# Side-chain changes in a minibinder against an L,D-TPase catalytic domain

The surface this binder covers is mostly loop. It runs from the end of a helix into a stretch near the target's C-terminus, and takes in part of the N-terminus and a leucine on a separate loop. The target is an L,D-TPase catalytic domain-containing protein from Alphaproteobacteria, and the binder is a 66-residue minibinder that meets it with two helices.

Target sequence: MSADFIAHADGRFLLAGRETRCSVGRSGVVAAEEKREGDGFSPAGTWPMRRVFYRPDRLEAPKTLLPLIALTPEDGWCDAPDDPLYNRWVKLPYAASHEKLWMEDHVYDVIVELGYNDDPPVPPLGSAIFLHLARPDWGPTAGCIAVTLEDMLEILRLSARGSEIQIQL

Starting binder: QKSPREIEIEALEVILKALIKASRDTRRAFIASGDKKRAERLFKIAEKITAKINKVEARIAELRAQ

Here is the predicted structure of the unmutated complex.
């Protein structure tokens, strides 16, 4: 049985039987066990879709059965391999290295947390692997999967607890 | 040996795994549905499963905080 959501290394995305587009990590896709923090690869595998974060100042709450969280300027994501909260949602200010999820850029207007290296996180195998919005130029990511807002909203409408995204070599 | 609390957490985790599988299977059926009435029924079932998942997760979290 095929997965309902499949990101291909060549930038094709299968959305419930319809082919559309994604961006992947700038280095391409790698076997999950070979991925490391900062390597620019998207990890091949089938990853649970955990929680959805969105910019309540930029769009209405997406329709979804996934857990849905309105972002604030105080939301970050720790990517410091030696920190106890490596690959966890953190509140800012935070002393260790982290991403700020509330950005002027629009790529994090909607984020789906993917269950890569999160149960428990093992440094330095990688952190902050999300499904998020594509840049207008479709530039590659640092390891996340990026799709259009229209496709993101359709994915979320079709998702519930236990839904997964497959990333293929 | 396992405490009564640990035994309850383990039982709830089995239930949670089953509910998540049911949630995923119901959503796949919804995606594959071509009939509007069937799709509406499957969506309502998914909402009920989601509510049960949330309750089980809340109970596990409560027990772990003790």
């Amino acid at each position: 049985m095929s997965a309902d959501f499949i990101a291909h290394a060549d930038g094709r995305f299968l959305l419930a039987g319809r082919e559309t587009r994604c961006s992947v990590g700038r280095s391409g896709v790698v076997a999950a066990e070979e991925k490391r923090e900062g390597d620019g690869f998207s990890p091949a595998g089938t990853w649970p879709m955990r929680r959805v974060f969105y910019r309540p100042d930029r769009l209405e709450a997406p329709k979804t059965l996934l857990p849905l969280i309105a972002l604030t300027p105080e939301d970050g994501w720790c990517d410091a391999p030696d920190d106890p909260l490596y690959n966890r949602w953190v509140k800012l200010p935070y002393a260790a290295s982290h991403e700020k999820l509330w950005m002027e850029d629009h790529v994090y207007d909607v984020i789906v947390e993917l269950g890569y290296n999160d149960d428990p996180p093992v440094p330095p195998l990688g952190s902050a692997i999300f499904l998020h919005l594509a840049r207008p130029d479709w530039g590659p990511t640092a390891g996340c999967i990026a799709v259009t807002l229209e496709d993101m909203l359709e994915i979320l409408r079709l998702s519930a607890r236990g839904s997964e995204i497959q990333i293929q070599l | 040996q396992k405490s009564p609390r640990e035994i309850e957490i383990e039982a709830l985790e089995v239930i949670l795994k089953a509910l998540i599988k049911a949630s995923r299977d119901t959503r796949r059926a919804f995606i594959a549905s071509g009939d509007k009435k069937r799709a509406e029924r499957l969506f309502k079932i998914a909402e009920k499963i989601t509510a049960k998942i949330n309750k089980v997760e809340a109970r596990i979290a409560e027990l772990r905080a003790q």

At the start, the binder's first helix lies along target residues Arg157 to Gly162 and reaches Asp4, while its second helix meets target Arg161 and Leu65. All the complexes here are models, and the binding outcomes are predictions drawn from them, with nothing measured. Each design makes one change to the template, meaning the best binder so far.

## Arginine in place of Ile31

With arginine in place of Ile31, the design ranks far worse than the starting binder. Isoleucine, on the first helix, rests against target Asp4 and Leu158. Arginine could in principle pair with the aspartate, but the model finds no reliable placement for this binder. A long, charged side chain probably substitutes poorly for a compact hydrocarbon beside Leu158.

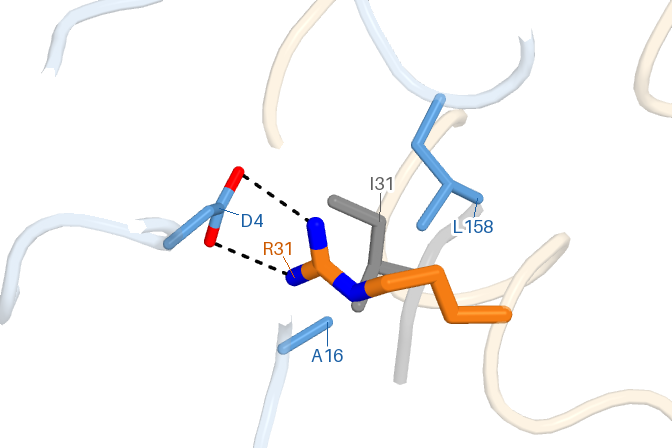
Arginine in place of Ile31 near target Asp4, Ala16 and Leu158, with the old side chain gray, the new one orange and target residues blue. Dashes in these pictures mark polar contacts in a single prediction; the text goes by what most predictions agree on, which may be fewer bonds.

## Tyrosine in place of Phe30

Tyrosine in place of Phe30 scores far below the template. This first-helix ring leans on target Leu158 in both versions, and the added hydroxyl makes a hydrogen bond to target Arg157. The contacts alone don't explain the drop, though the hydroxyl may give up more in lost hydration than the bond returns.

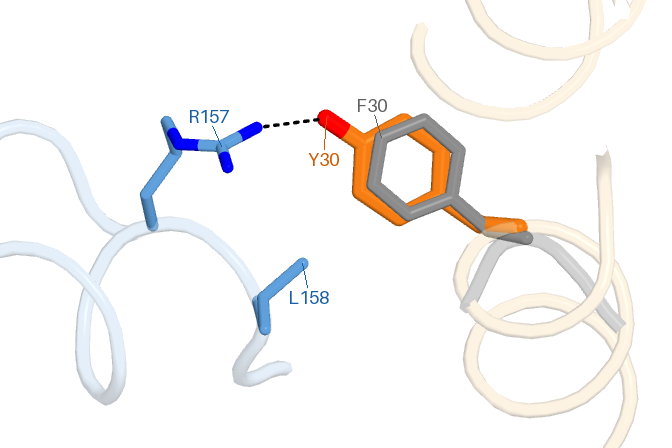
Tyrosine in place of Phe30, with target Arg157 and Leu158.

## Isoleucine in place of Glu57

Predicted binding is greatly reduced by isoleucine in place of Glu57. The glutamate reaches from the second helix to form a salt bridge with target Arg161. Isoleucine has no charge to offer, and the variant's position on the target is uncertain, which suggests that the charge pair helps anchor the binder.

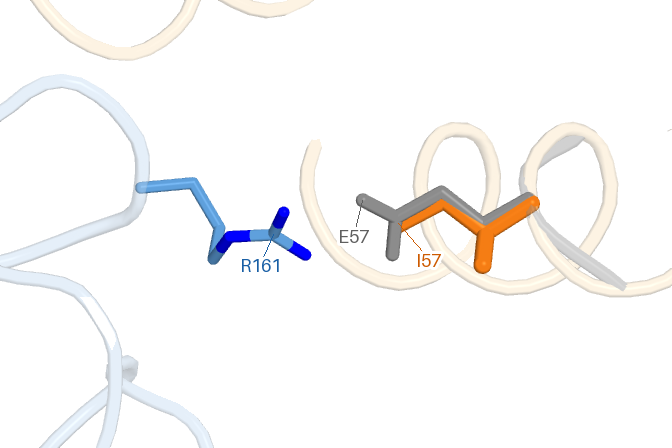
Isoleucine in place of Glu57, laid onto the earlier design's pose beside target Arg161.

## Glutamine in place of Ile53

Putting glutamine in place of Ile53 also ranks far worse. Ile53 sits one turn from Glu57 and presses against the same target Arg161. With glutamine, no dependable complex emerges. Arginine has a hydrocarbon stem and a flat face that can lie against nonpolar groups, so a flexible amide may support it less well.

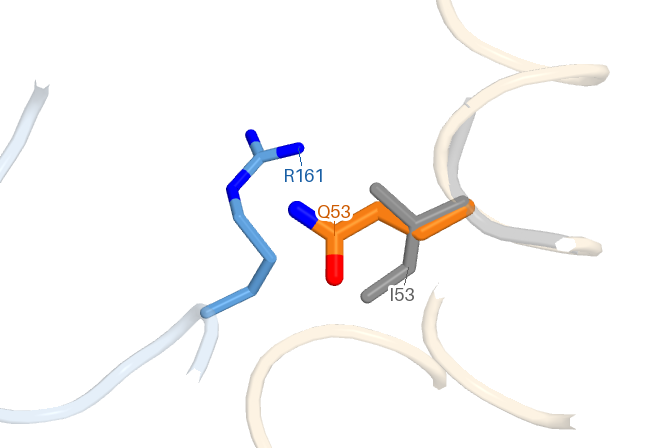
Glutamine in place of Ile53, superimposed on the earlier design's pose next to target Arg161.

## Aspartate in place of Glu47

The design with aspartate in place of Glu47 falls far below the template. Glutamate, on the second helix, only grazes target Leu65. Aspartate makes fuller contact with it, and binder Arg28 gains a hydrogen bond to the backbone of target Ser2. Those gains don't account for the result. Aspartate's weaker preference for helices, or a charge held close to leucine, could be the cost.

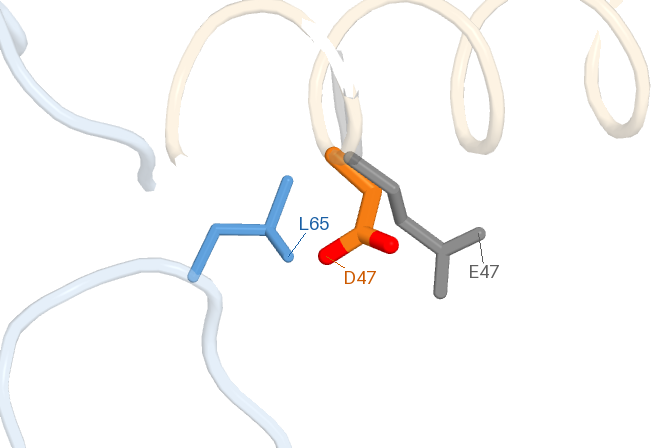
Aspartate in place of Glu47, with target Leu65.

## Lysine in place of Arg28

Lysine in place of Arg28 ranks better than the template. Arginine at this first-helix position forms a salt bridge with target Asp4. Lysine keeps it, adds a hydrogen bond to the backbone of target Ser2 and lies against target Met1, although binder Phe43 loses its contact with target Leu65. The slimmer charged tip may fit the target's N-terminus more easily. This design becomes the template.

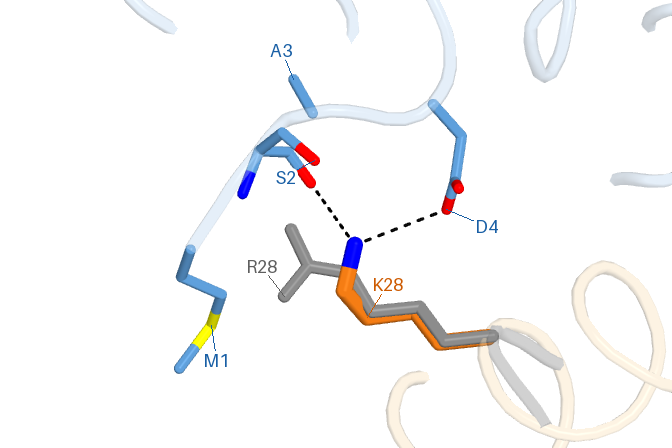
Lysine in place of Arg28, with target Met1, Ser2, Ala3 and Asp4.

## Tryptophan in place of Ser23

Against the new Lys28 template, tryptophan in place of Ser23 scores far lower. The serine, on the first helix, sits against target Arg161 and hydrogen-bonds to its backbone. The tryptophan variant cannot be placed with confidence. So close to the target's main chain, a large ring probably has little room and cannot reproduce the hydroxyl's bond.

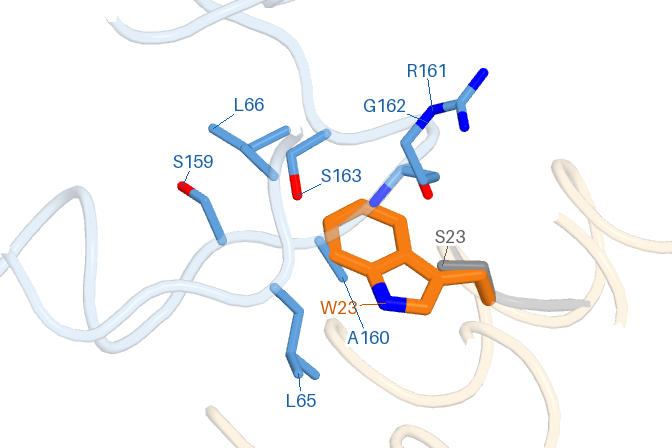
Tryptophan in place of Ser23, laid onto the earlier design's pose near target Leu65, Leu66 and Ser159 to Ser163.

## Histidine in place of Ala46

Histidine in place of Ala46 sharply reduces predicted binding. Alanine, on the second helix, just brushes target Leu65, and with histidine the docking becomes unreliable. A position with so little contact can look like spare room, but a polar ring here may crowd either the target or the binder's own helices.

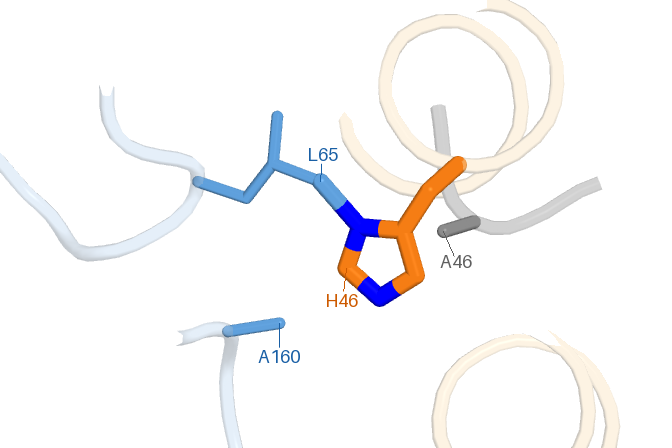
Histidine in place of Ala46, with target Leu65 and Ala160.

## Aspartate in place of Ser23

With aspartate in place of Ser23, the binder ranks far worse. Serine's hydrogen bond goes to the backbone of target Arg161, so a negative charge here need not reach that arginine's positive tip. The model settles on no clear arrangement. A carboxylate is costly to bury and normally cannot donate a hydrogen bond, either of which could matter.

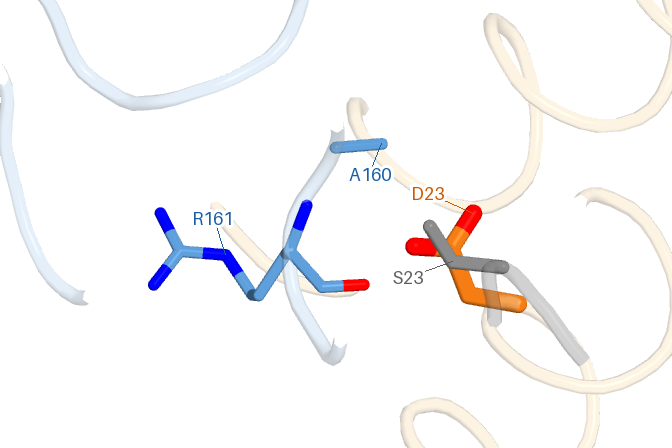
Aspartate in place of Ser23, with target Ala160 and Arg161.

## Arginine in place of Ile31, alongside Lys28

On the Lys28 template, arginine in place of Ile31 again scores far below its parent. Isoleucine's fit against target Asp4 and Leu158 gives way to an uncertain complex, as it does in the starting binder. The repeat suggests a mismatch at position 31 itself, whichever basic residue sits at 28.

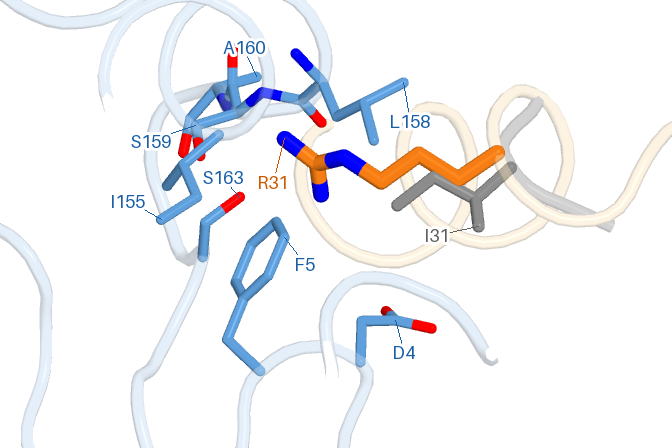
Arginine in place of Ile31, superimposed on the earlier design's pose among target residues including Asp4, Phe5, Ile155 and Leu158.

## Histidine in place of Ile31

Predicted binding is also much reduced with histidine in place of Ile31. No trustworthy contacts replace those that isoleucine makes with target Asp4 and Leu158. Histidine is shorter than arginine and mostly uncharged, so length and charge are unlikely to be the whole problem. Both replacements bring polar nitrogens to a spot that seems to prefer hydrocarbon.

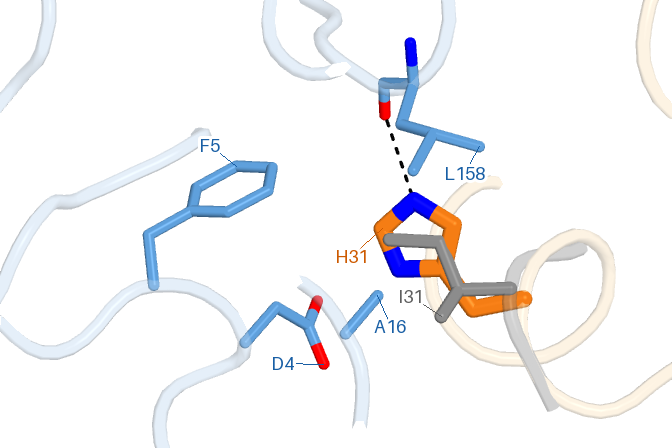
Histidine in place of Ile31, with target Asp4, Phe5, Ala16 and Leu158.

## Valine in place of Ile53

Valine in place of Ile53 ranks worse than the template. It still touches target Arg161 and keeps isoleucine's branched, nonpolar character, but it is one carbon smaller and probably covers the arginine less fully. Taken with the much larger drop for glutamine, this suggests that position 53 needs both nonpolar surface and sufficient reach.

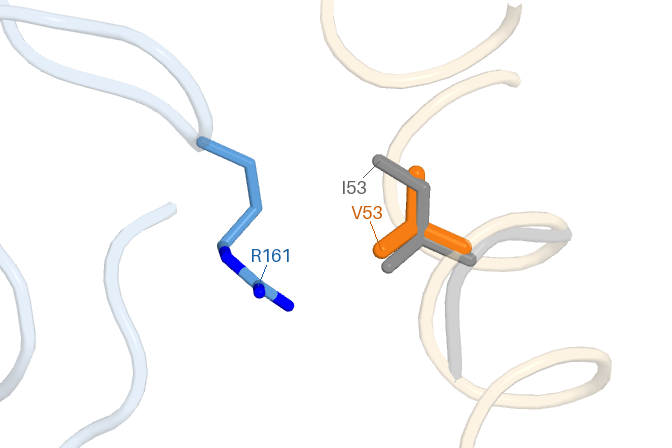
Valine in place of Ile53, with target Arg161.

## Glycine in place of Ser23

The binder with glycine in place of Ser23 scores far below the template. Glycine removes the hydroxyl that bonds to the backbone of target Arg161, and the binding geometry is left in doubt. Crowding cannot explain this one. The serine appears to contribute something of its own, although glycine may also loosen the helix.

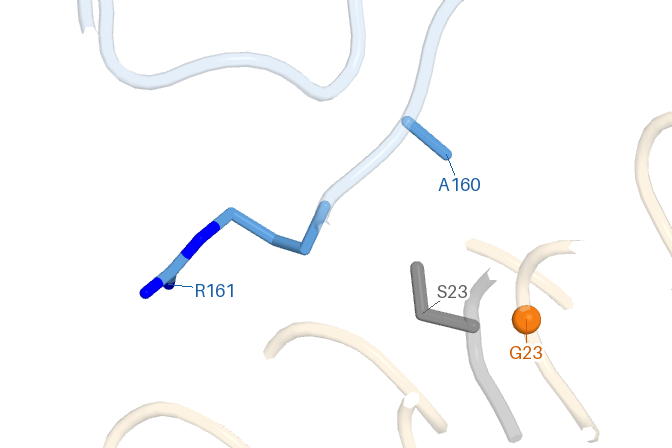
Glycine in place of Ser23, with target Ala160 and Arg161.

## Leucine in place of Ile20

Leucine in place of Ile20 ranks far worse. Isoleucine, on the first helix, only skims target Arg161 and Gly162. Leucine bears more directly on Arg161, and binder Asn54 gains a hydrogen bond to that arginine. These added contacts leave the loss unexplained. The different branching might nudge Arg161 from its preferred position.

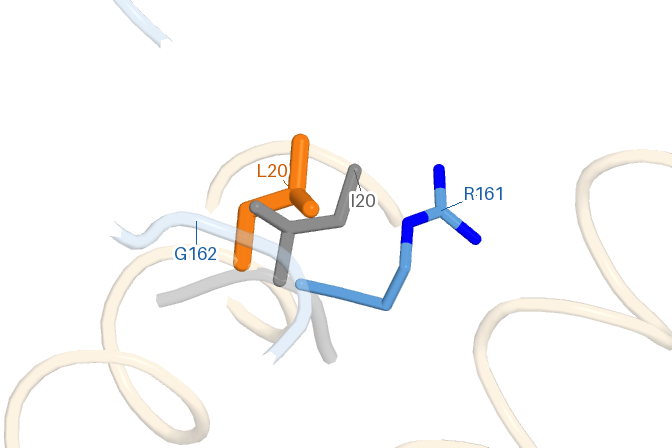
Leucine in place of Ile20, with target Arg161 and Gly162.

## Serine in place of Ala65

Predicted binding is essentially unchanged by serine in place of the binder's Ala65. This position lies at the far end of the second helix, where neither residue makes lasting contact with the target, so a small change would be expected to matter little. The template keeps its alanine.

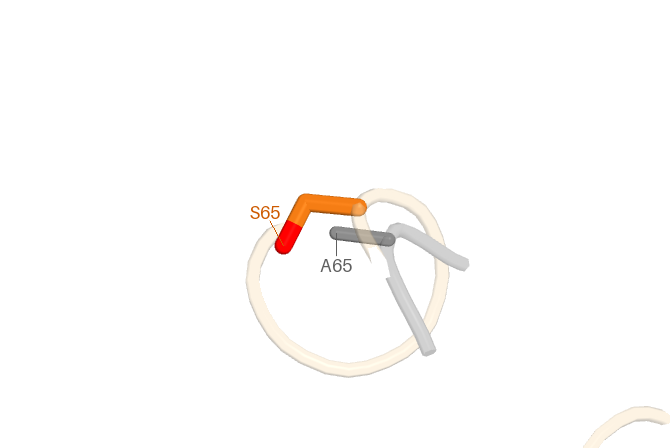
Serine in place of binder Ala65, with no target residue near enough to be drawn.

## Methionine in place of Arg27

Methionine in place of Arg27 improves predicted binding. The first-helix arginine hydrogen-bonds to the backbones of target Arg157 and Leu158 and lies across Leu158, Ser159 and Ala160. Methionine gives up the hydrogen bonds but covers the same stretch. Elsewhere, binder Ile31 now reaches target Ala16, and binder Phe43 and Glu47 both settle against target Leu65.

A flexible, nonpolar chain may fill this space without the cost of burying a charge, letting both helices seat more closely. Met27 joins Lys28 in the template.

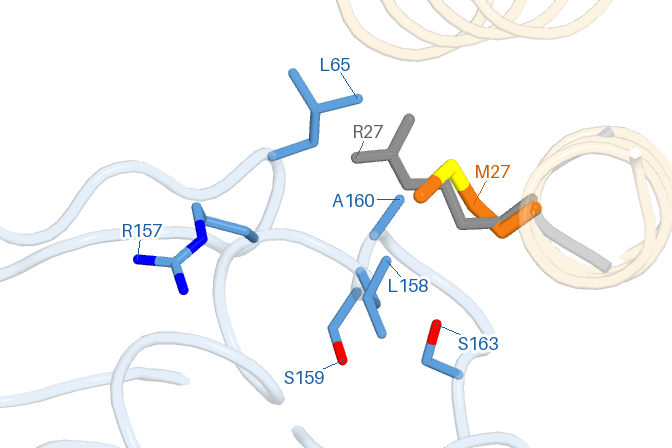
Methionine in place of Arg27, with target Leu65, Arg157 to Ala160, and Ser163.

## Lysine in place of Ser23

Lysine in place of Ser23 scores far below the updated template. Serine still bonds to the backbone of target Arg161 in that template, while the lysine variant has no well-defined placement. Lysine can donate hydrogen bonds, but it is long and brings positive charge near an arginine. With tryptophan, aspartate and glycine faring similarly, the likeliest requirement is a short, neutral hydrogen-bonding group.

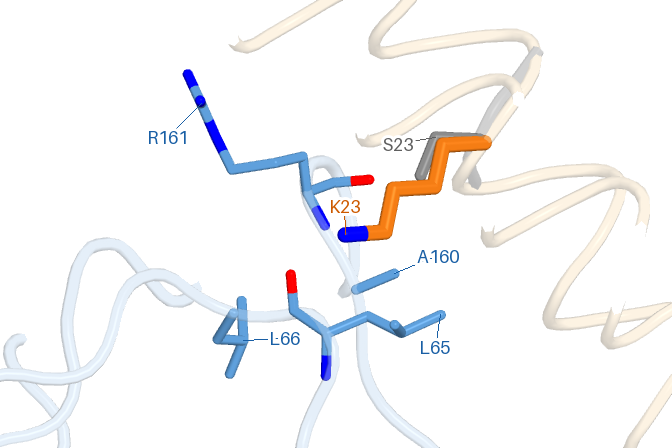
Lysine in place of Ser23, laid onto the earlier design's pose near target Leu65, Leu66, Ala160 and Arg161.

## Histidine in place of Ile31, alongside Met27 and Lys28

With Met27 present, histidine in place of Ile31 ranks worse than the template, though by less than it does with Arg27. This time the ring has a defined position, touching target Asp4 and Leu158 and hydrogen-bonding to the Leu158 backbone. It loses isoleucine's contact with target Ala16, however, and the new bond apparently does not make up for the poorer nonpolar fit.

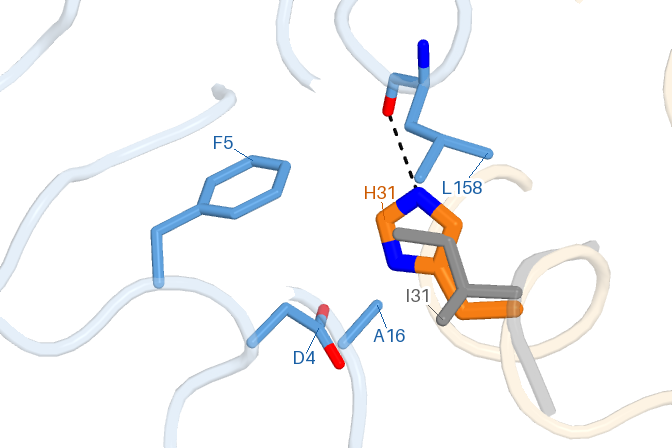
Histidine in place of Ile31 in the Met27 template, with target Asp4, Phe5, Ala16 and Leu158.

## What this target wants from a binder

The best design overall carries lysine in place of Arg28 and methionine in place of Arg27. It ranks far better than the starting binder, and its interface is predicted with confidence.

Final binder: QKSPREIEIEALEVILKALIKASRDTMKAFIASGDKKRAERLFKIAEKITAKINKVEARIAELRAQ

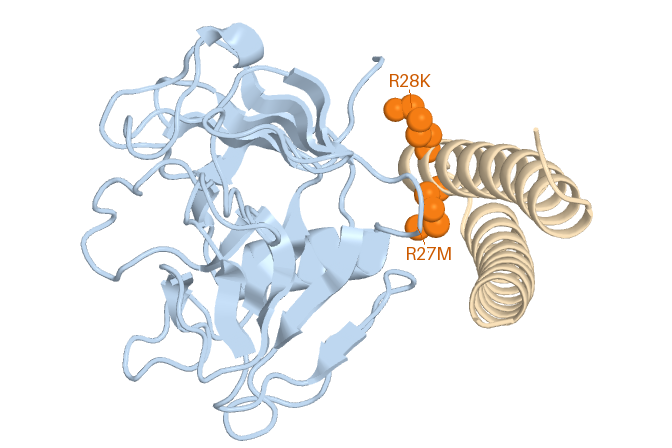
The whole final complex, with the target pale blue, the binder pale orange and the changed side chains, Met27 and Lys28, as orange spheres.

Around target Arg161, the predictions favor a closely matched set of binder side chains: a small hydroxyl at Ser23 for the backbone, branched hydrocarbons at Ile20 and Ile53, and a negative charge at Glu57. Binder Arg24 lies against the neighboring target Gly162, but its preferences are untested.

Around target Leu158, they favor nonpolar residues, with flexible Met27, aromatic Phe30 and compact Ile31. At the target's N-terminus, binder Lys28 is preferred to arginine, pairing with Asp4 and bonding to the Ser2 backbone. Near target Leu65, binder Phe43 and Glu47 supply the contact, and position 46 does better as alanine than as histidine.

The predictions argue against bulk, charge or glycine at binder position 23, polar groups at 30, 31 and 53, and loss of the acid at 57. Even the conservative changes tried at 20, 47 and 53 rank worse. An extra hydrogen bond is a poor guide on this surface, since several lower-ranked designs gain one, while Met27 gives up arginine's bonds and improves predicted binding.